Reshaping a nanobody against a ribonuclease P protein

The starting design was a 124-residue nanobody that lay across the strands and neighbouring loops of the ribonuclease P protein component from Alphaproteobacteria. All structures and binding outcomes described here were computed, and none was measured.

Target sequence: MSLPHLKKRKEFLAANKAPYQARPSVVVQCRARNDETDDMRIGFTATKKTGNAVARNRAKRRMREAARALLPQHGRPGHDYVFIARDATKSCDWQGLLDDVKRALIRLSPKV

Starting nanobody: QVQLVESGGGLVQPGGSLRLSCAASGFTFIDYNMNWVRQPPGKGLEWVSAINGDGRYQYYADSVEGRFTIIRDNDKKMVYLQMTSLKTEDTAVYYCARVPDQLGPLGIDDIQPEGQGTQVTVSS

This is the structural model for those sequences.
């Protein structure tokens, strides 16, 4: 299933004001678009403090793979999800990253 | 001039409680999400908790969720951290820190303290 990516800086800035979950290996932001569309869109951010370009790209790749695995089942239609790298994102155990993303998505999508 | 003054730390036994305070001045308090970070002995800074500018949303590190409560009083320009069920692992210098509300959790690992901090020691 395709997950369109956020492309514009203003979309990332809007997500900064949205609810988030800070897990040991990742921060996940969830913003309702309220724009009558159902697709989920994804974005990935790593600050220069997480490492050099190689480290940042590895962190983003790991988060992208986790998002593609978990958003179809645990994501909310019509929402933007931004994944922010933490220091551990690039190198933590893969199952640990998956668990962190899953728990974040579940808590960002509470049942009524 | 920006000032953040932490207080309320002390020596407490495991299972005990403490309430930390942070007095803020020199900036428009409601424009900032406020954070607690801590530095355990011999280790780097670790993010603990955040509260957004209007106080509607509170966030916690996994290690303290369910035990710590962050509160802000915008009239008094105060932030509090109510700590319960303290563990030896909670021993650290605790700092409050501000982040512009528009940045949210961006740079959560990069937050820099601006005050002297307050020492919390959890020991038998």
């Amino acid at each position: 299933m395709s997950l369109p990516h956020l492309k514009k800086r203003k979309e990332f800035l809007a997500a900064n004001k949205a609810p988030y979950q800070a897990r040991p290996s990742v921060v996940v932001q969830c913003r309702a678009r309220n724009d009558e569309t159902d697709d989920m869109r994804i974005g990935f951010t790593a600050t220069k403090k997480t490492g050099n370009a190689v480290a940042r790209n590895r962190a983003k790749r790991r988060m992208r793979e986790a998002a593609r695995a978990l958003l179809p089942q645990h994501g909310r239609p019509g929402h933007d999800y931004v994944f922010i790298a933490r220091d551990a994102t690039k190198s933590c155990d893969w199952q640990g990253l998956l668990d962190d993303v899953k728990r974040a998505l579940i808590r960002l999508s509470p049942k009524v | 001039q920006v000032q953040l003054v932490e207080s309320g730390g002390g020596l407490v036994q495991p299972g005990g409680s403490l309430r930390l305070s942070c007095a803020a001045s020199g900036f428009t308090f409601i424009d900032y999400n406020m954070n607690w970070v801590r530095q355990p002995p011999g280790k780097g800074l670790e993010w603990v908790s955040a509260i957004n500018g209007d106080g509607r949303y509170q966030y916690y590190a996994d290690s303290v969720e369910g035990r710590f409560t962050i509160i802000r009083d915008n009239d008094k320009k105060m932030v509090y951290l109510q700590m319960t069920s303290l563990k030896t692992e909670d021993t650290a210098v605790y700092y409050c820190a501000r982040v512009p509300d528009q940045l949210g959790p961006l740079g959560i690992d990069d937050i820099q303290p601006e005050g002297q901090g307050t020492q919390v020691t959890v020991s038998s």

Numbering runs sequentially along each chain rather than by an antibody scheme, and residues belong to the nanobody unless marked as the target's. The long third binding loop, CDR3, set P105 against target Y20, V27 and Q29, while D109 formed a salt bridge with target R86. Outside that loop, W47 rested on target A22 and Y59 on target Y20, and D62 and E65 paired with target R23 and R107, respectively. This design was the first template, meaning the best design so far, on which each round was built and against which it was judged.

Round 1 made the changes G104I/L106F in CDR3, where G104 grazed target N16 and L106 leaned on target T47. The variant ranked far lower, and the model could not place it with confidence. Either larger side chain may have crowded the interface, or the loop may have needed the backbone freedom of glycine.

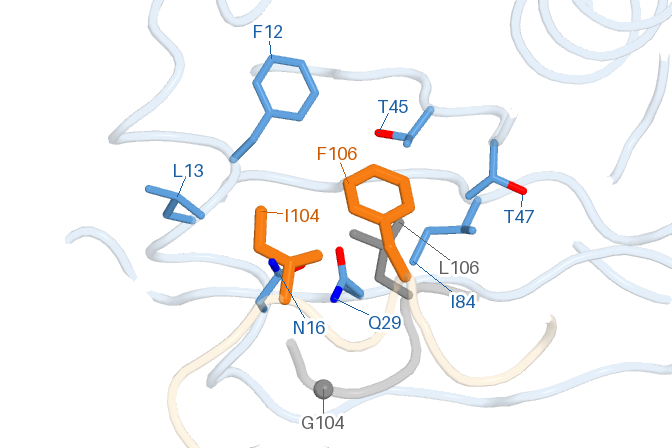
G104I/L106F overlaid on the template's pose near target N16, T45 and T47, with old side chains gray, new ones orange and target residues blue. Dashes in these pictures mark polar contacts in a single prediction; the description keeps to bonds found in a majority of the models.

Round 2, L106W/D109P, altered the same leucine and the aspartate that paired with target R86 and hydrogen-bonded to the backbone of target D87. Predicted affinity decreased sharply, and no reliable pose emerged. Proline has neither a charge nor a backbone NH, so it probably undid those links, although the bulky tryptophan could also have been responsible.

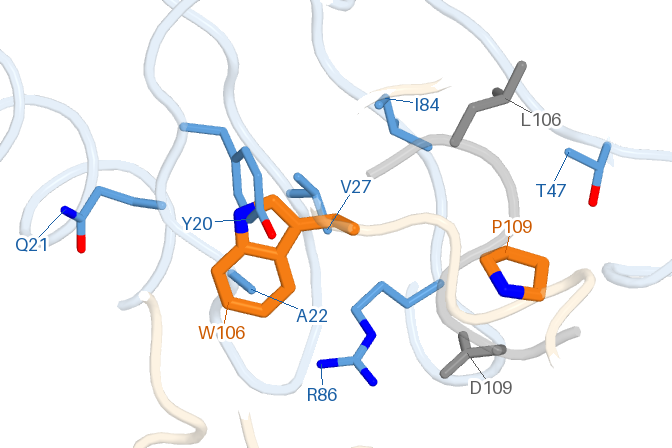
L106W/D109P overlaid on the template's pose near target T47, I84 and R86.

In round 3, Q102N/L103T shortened two residues beside target N16, to which Q102 made a backbone hydrogen bond and L103 only a glancing contact. This design ranked lower. Both contacts survived, D101 gained a salt bridge with target K17, and P105 reached target I84, so the contacts did not explain the decline.

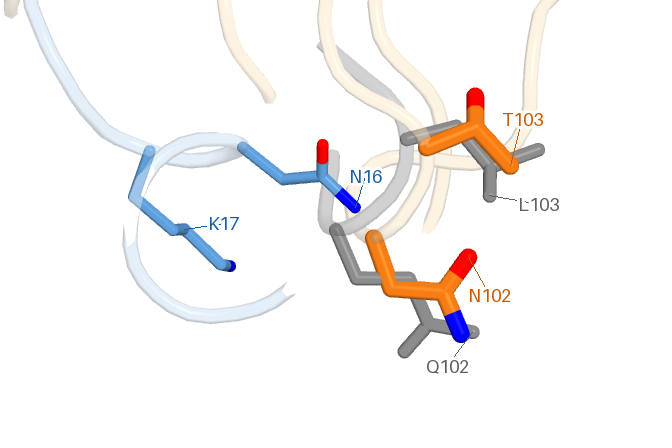
Q102N/L103T beside target N16 and K17.

Round 4 tried P105I/D109R, replacing the proline seated on target Y20, V27 and Q29 and the acidic partner of target R86. By the model, the result was much less likely to bind, and its position was uncertain. Arginine would have faced another positive charge, and losing the proline ring may also have loosened the loop.

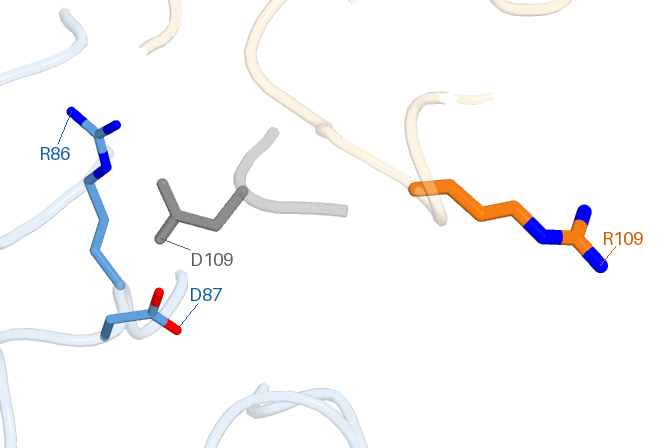
D109R overlaid on the template's pose near target R86 and D87.

Round 5 brought L106E/I108L, at the leucine on target T47 and the isoleucine on target V27 and R86. It underperformed in silico. E106 still met target T47, but L108 only skimmed target A22, V27 and R86. Moving the side chain's branch point apparently weakened the packing, and the glutamate may have paid a price for shedding water.

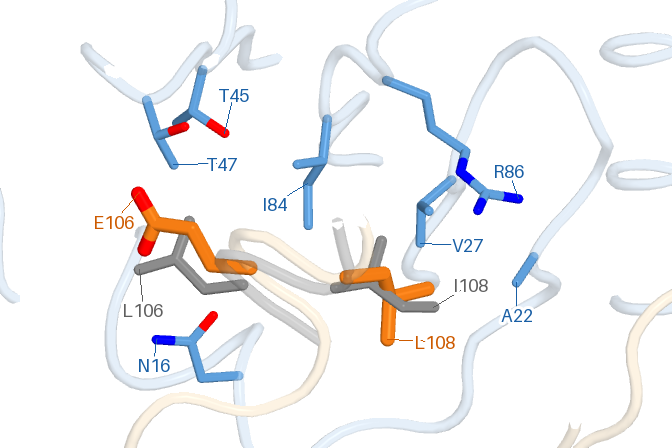
L106E/I108L among target A22, V27, T47 and R86.

Y59L/Q102L, in round 6, replaced the ring lying on target Y20 and the glutamine bonded through its backbone to target N16. The design ranked far below the template and had no dependable pose. Leucine may have been a poor substitute for a flat aromatic surface, though the loss of polarity at 102 could also have mattered.

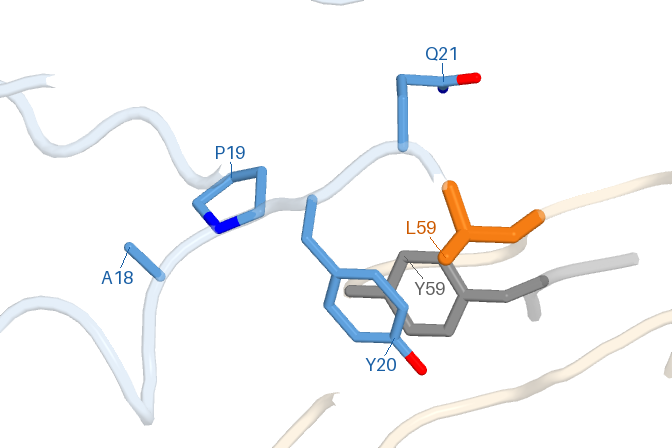
Y59L beside target P19, Y20 and Q21.

Round 7 introduced L103R/D110N. L103 had brushed target N16, while D110 had hydrogen-bonded to target T47 and lain against target K49. Predicted affinity increased, and this variant became the template. R103 remained marginal, and N110 kept the contact with target K49 without the hydrogen bond. Elsewhere, Y57 gained contact with target P19, and L106 moved from target T47 to target N16 and T45. The benefit may have come from this resettling, but neither change could be credited alone.

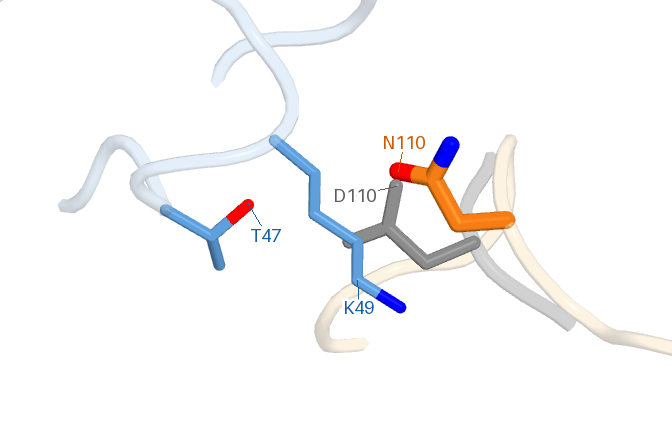
D110N beside target T47 and K49.

Round 8 applied Y59N/P105Y to the new template, in which Y59 covered target P19 and Y20 and P105 still sat on target Y20, V27 and Q29. The ranking fell steeply, with no trustworthy placement. Asparagine probably offered too little packing surface, while tyrosine may have been too large for the proline's seat.

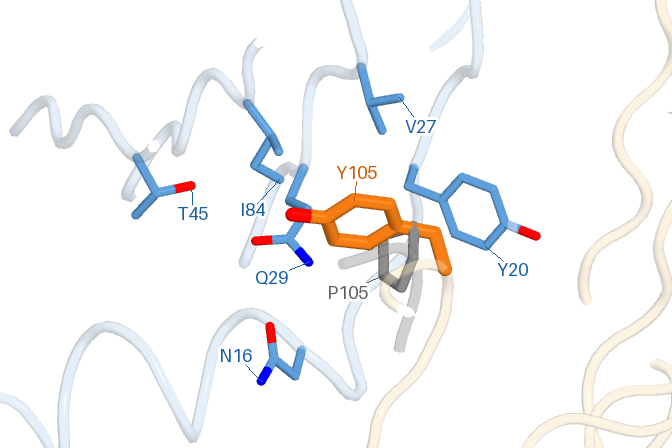
P105Y among target Y20, V27, Q29 and I84.

In round 9, Y59F/N110D removed the hydroxyl from the ring on target P19 and Y20 and restored aspartate beside target K49. The model rated this design less likely to bind. Both positions kept their partners, but L106 lost contact with target N16. The hydroxyl, the neutral amide at 110, or both seemed to help, even though an acid near a lysine looks attractive on paper.

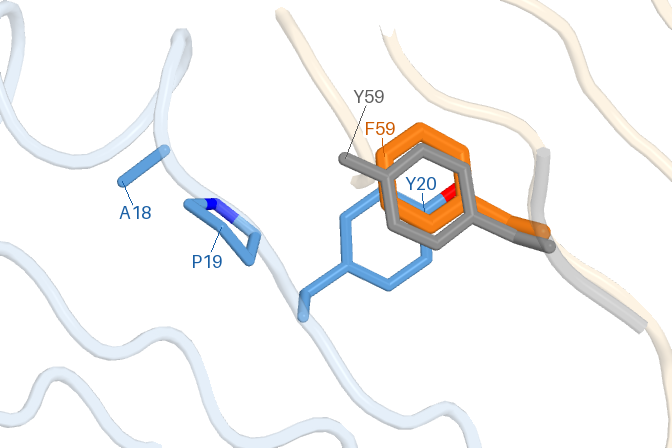
Y59F beside target A18, P19 and Y20.

Round 10, Y59R/R103Y, changed that same tyrosine along with the arginine at the edge of target N16. It underperformed badly in silico and could not be positioned reliably. A flexible, charged side chain plausibly fitted the rings of target P19 and Y20 poorly, although the effect of Y103 was not separated.

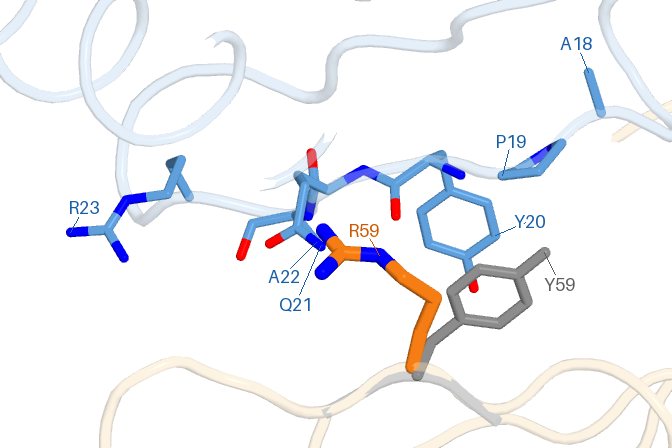
Y59R overlaid on the template's pose near target P19, Y20 and R23.

Round 11 made D101E/Q102D, where D101 lightly touched target N16 and Q102 held the backbone hydrogen bond to it. The variant ranked higher and became the template, carrying L103R/D110N with it. D102 kept the bond, E101 grazed target N16 and K17, and D62 lost its packing against target R23 while retaining the salt bridge. Extra negative charge near target K17 may have helped, though no new salt bridge appeared.

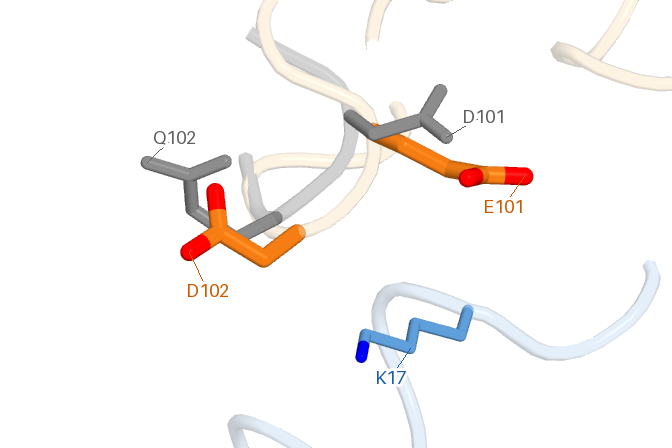
D101E/Q102D near target K17.

Round 12 tested L106R/N110G, with L106 now resting on target I84 and N110 on target K49. Predicted affinity decreased greatly, and the model found no convincing arrangement. Arginine would have brought a charge to a hydrophobic contact, and glycine would have left no side chain to meet the lysine.

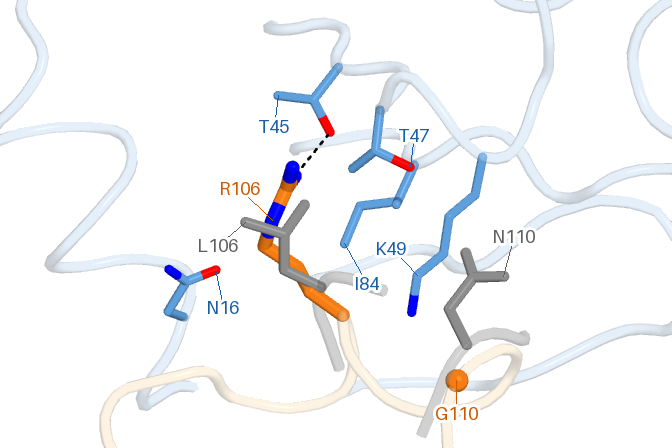
L106R/N110G among target T45, T47, K49 and I84.

D109E/N110L followed in round 13, lengthening the acid paired with target R86 and making the neighbour of target K49 hydrophobic. This design ranked much lower, its pose unresolved. Keeping the charge at 109 was not enough here, perhaps because the reach of aspartate mattered or because leucine suited position 110 poorly.

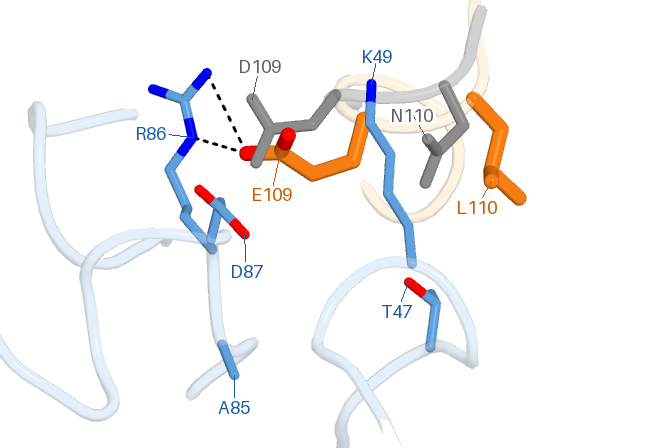
D109E/N110L near target K49, R86 and D87.

Round 14, Y59R/N110E, again replaced the ring on target P19 and Y20, this time together with the amide on target K49. Binding became far less likely, by the model, and no pose was credible. Arginine at 59 had now accompanied two large drops, which cast suspicion on it without clearing the glutamate.

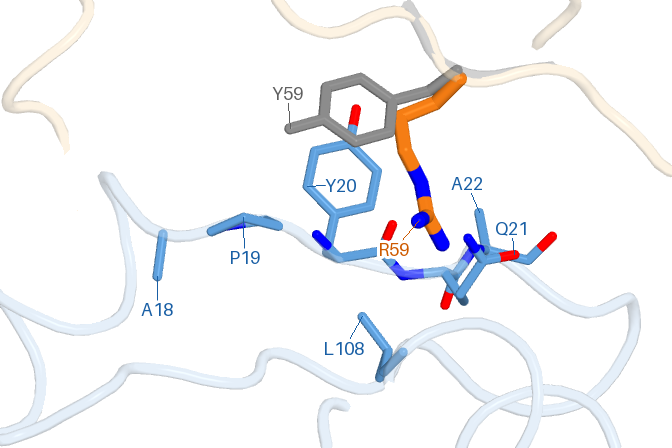
Y59R overlaid on the template's pose near target P19, Y20 and Q21.

In round 15, Y57M/Y59W exchanged two tyrosines, the first touching target P19 and the second target P19 and Y20. Predicted affinity decreased. M57 held its contact, while W59 stayed on target Y20 and hydrogen-bonded to its backbone but left target P19. The added bond apparently did not repay the altered packing.

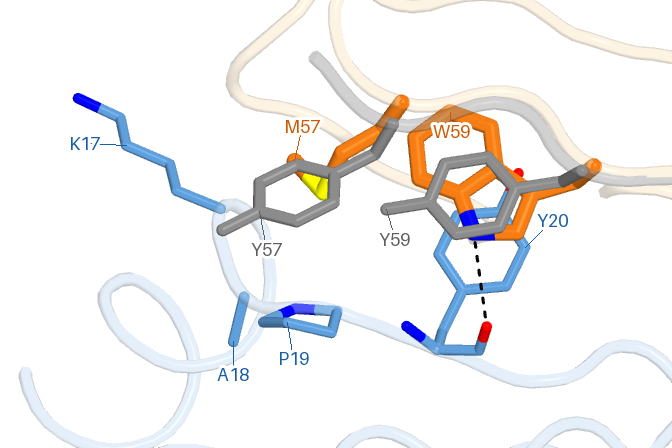
Y57M/Y59W beside target A18, P19 and Y20.

Round 16 made Y57F/G104A, taking a hydroxyl from the ring on target P19 and adding a methyl to the glycine near target N16. The variant ranked far lower and lacked a reliable pose. Together with round 1, this suggested that the loop needed glycine at 104, although neither round changed it alone.

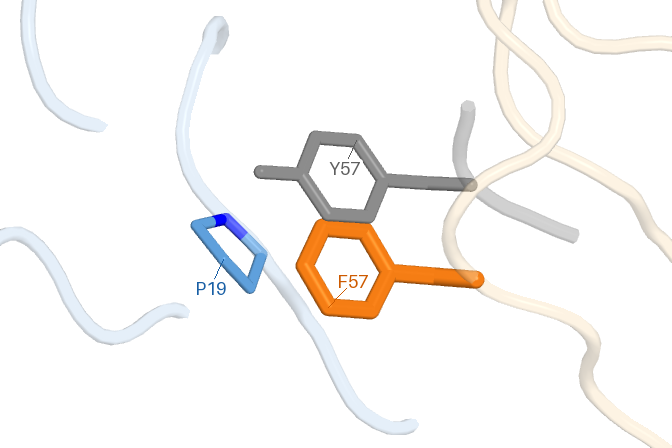
Y57F beside target P19.

Round 17, Y59V/P105M, altered both residues that pressed on target Y20, the proline also meeting target V27 and Q29. It underperformed by a wide margin in silico, leaving the placement uncertain. As in round 8, removing both rings probably cost packing surface and loop rigidity.

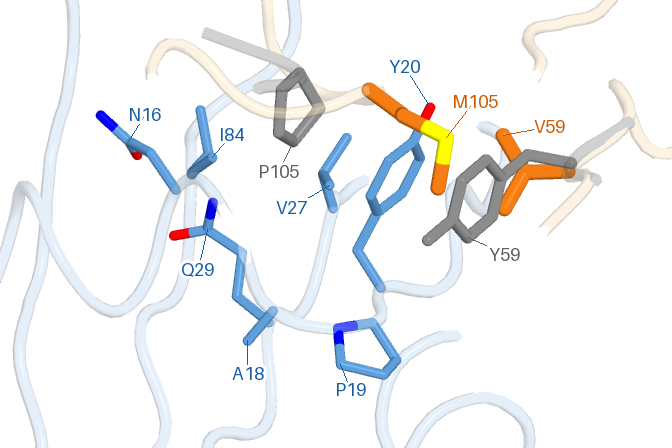
Y59V/P105M overlaid on the template's pose near target P19, Y20, V27 and Q29.

Round 18 tried Y59I/D102V, at the tyrosine on target P19 and Y20 and the aspartate bonded to target N16. Predicted affinity decreased steeply. I59 touched target Y20 and Q21 but no longer target P19, and V102 preserved the backbone bond. The lost ring, the lost charge, or both were the likely cause.

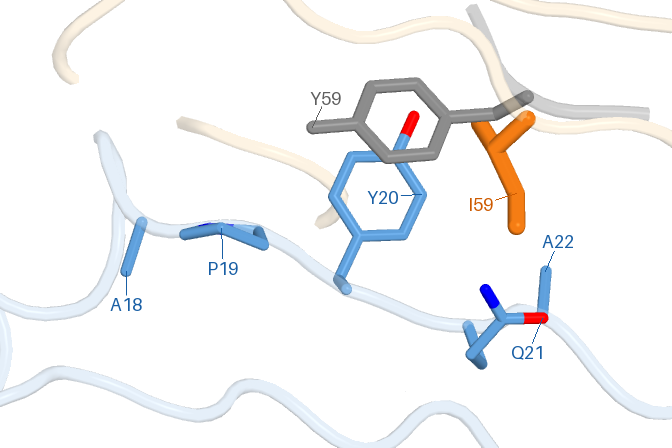
Y59I beside target P19, Y20 and Q21.

The best design overall was the template from round 11, carrying D101E/Q102D/L103R/D110N. It ranked far higher than the starting nanobody, and its interface was predicted with confidence.

Final nanobody: QVQLVESGGGLVQPGGSLRLSCAASGFTFIDYNMNWVRQPPGKGLEWVSAINGDGRYQYYADSVEGRFTIIRDNDKKMVYLQMTSLKTEDTAVYYCARVPEDRGPLGIDNIQPEGQGTQVTVSS

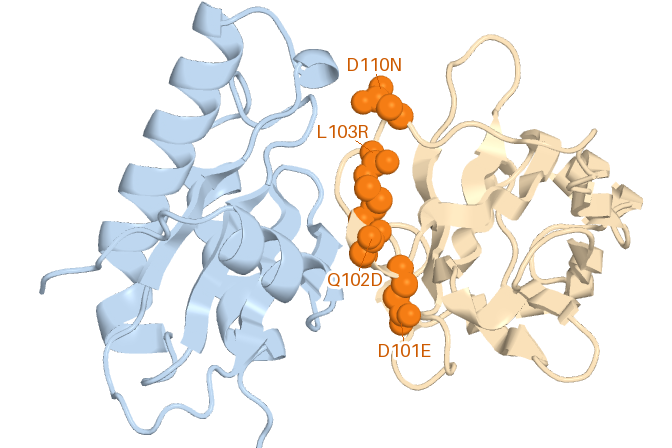
The final complex, with the target pale blue, the nanobody pale orange and the side chains that differ from the start as orange spheres.

For this target, the predictions favored a closely fitted centre with acidic residues around it. The centre consisted of Y57 and Y59 on the target's P19 and Y20 patch, W47 on target A22, and P105 on target Y20, V27 and Q29, supported by the medium-sized hydrophobic L106 and I108 on target I84 and R86. Around it, D62, E65 and D109 paired with target R23, R107 and R86. W47, D62 and E65 were never varied, so their value was inferred from contacts alone.

The predicted gains came at the margins of CDR3, from acids at 101 and 102 near target N16 and K17, and from arginine at 103 combined with a neutral amide at 110 beside target K49. The predictions disfavored replacing Y59, G104, P105 or D109, putting a large aromatic or charged residue at 106, and making 102 hydrophobic. Because the changes always came in pairs, these preferences are patterns across designs rather than isolated effects of single residues.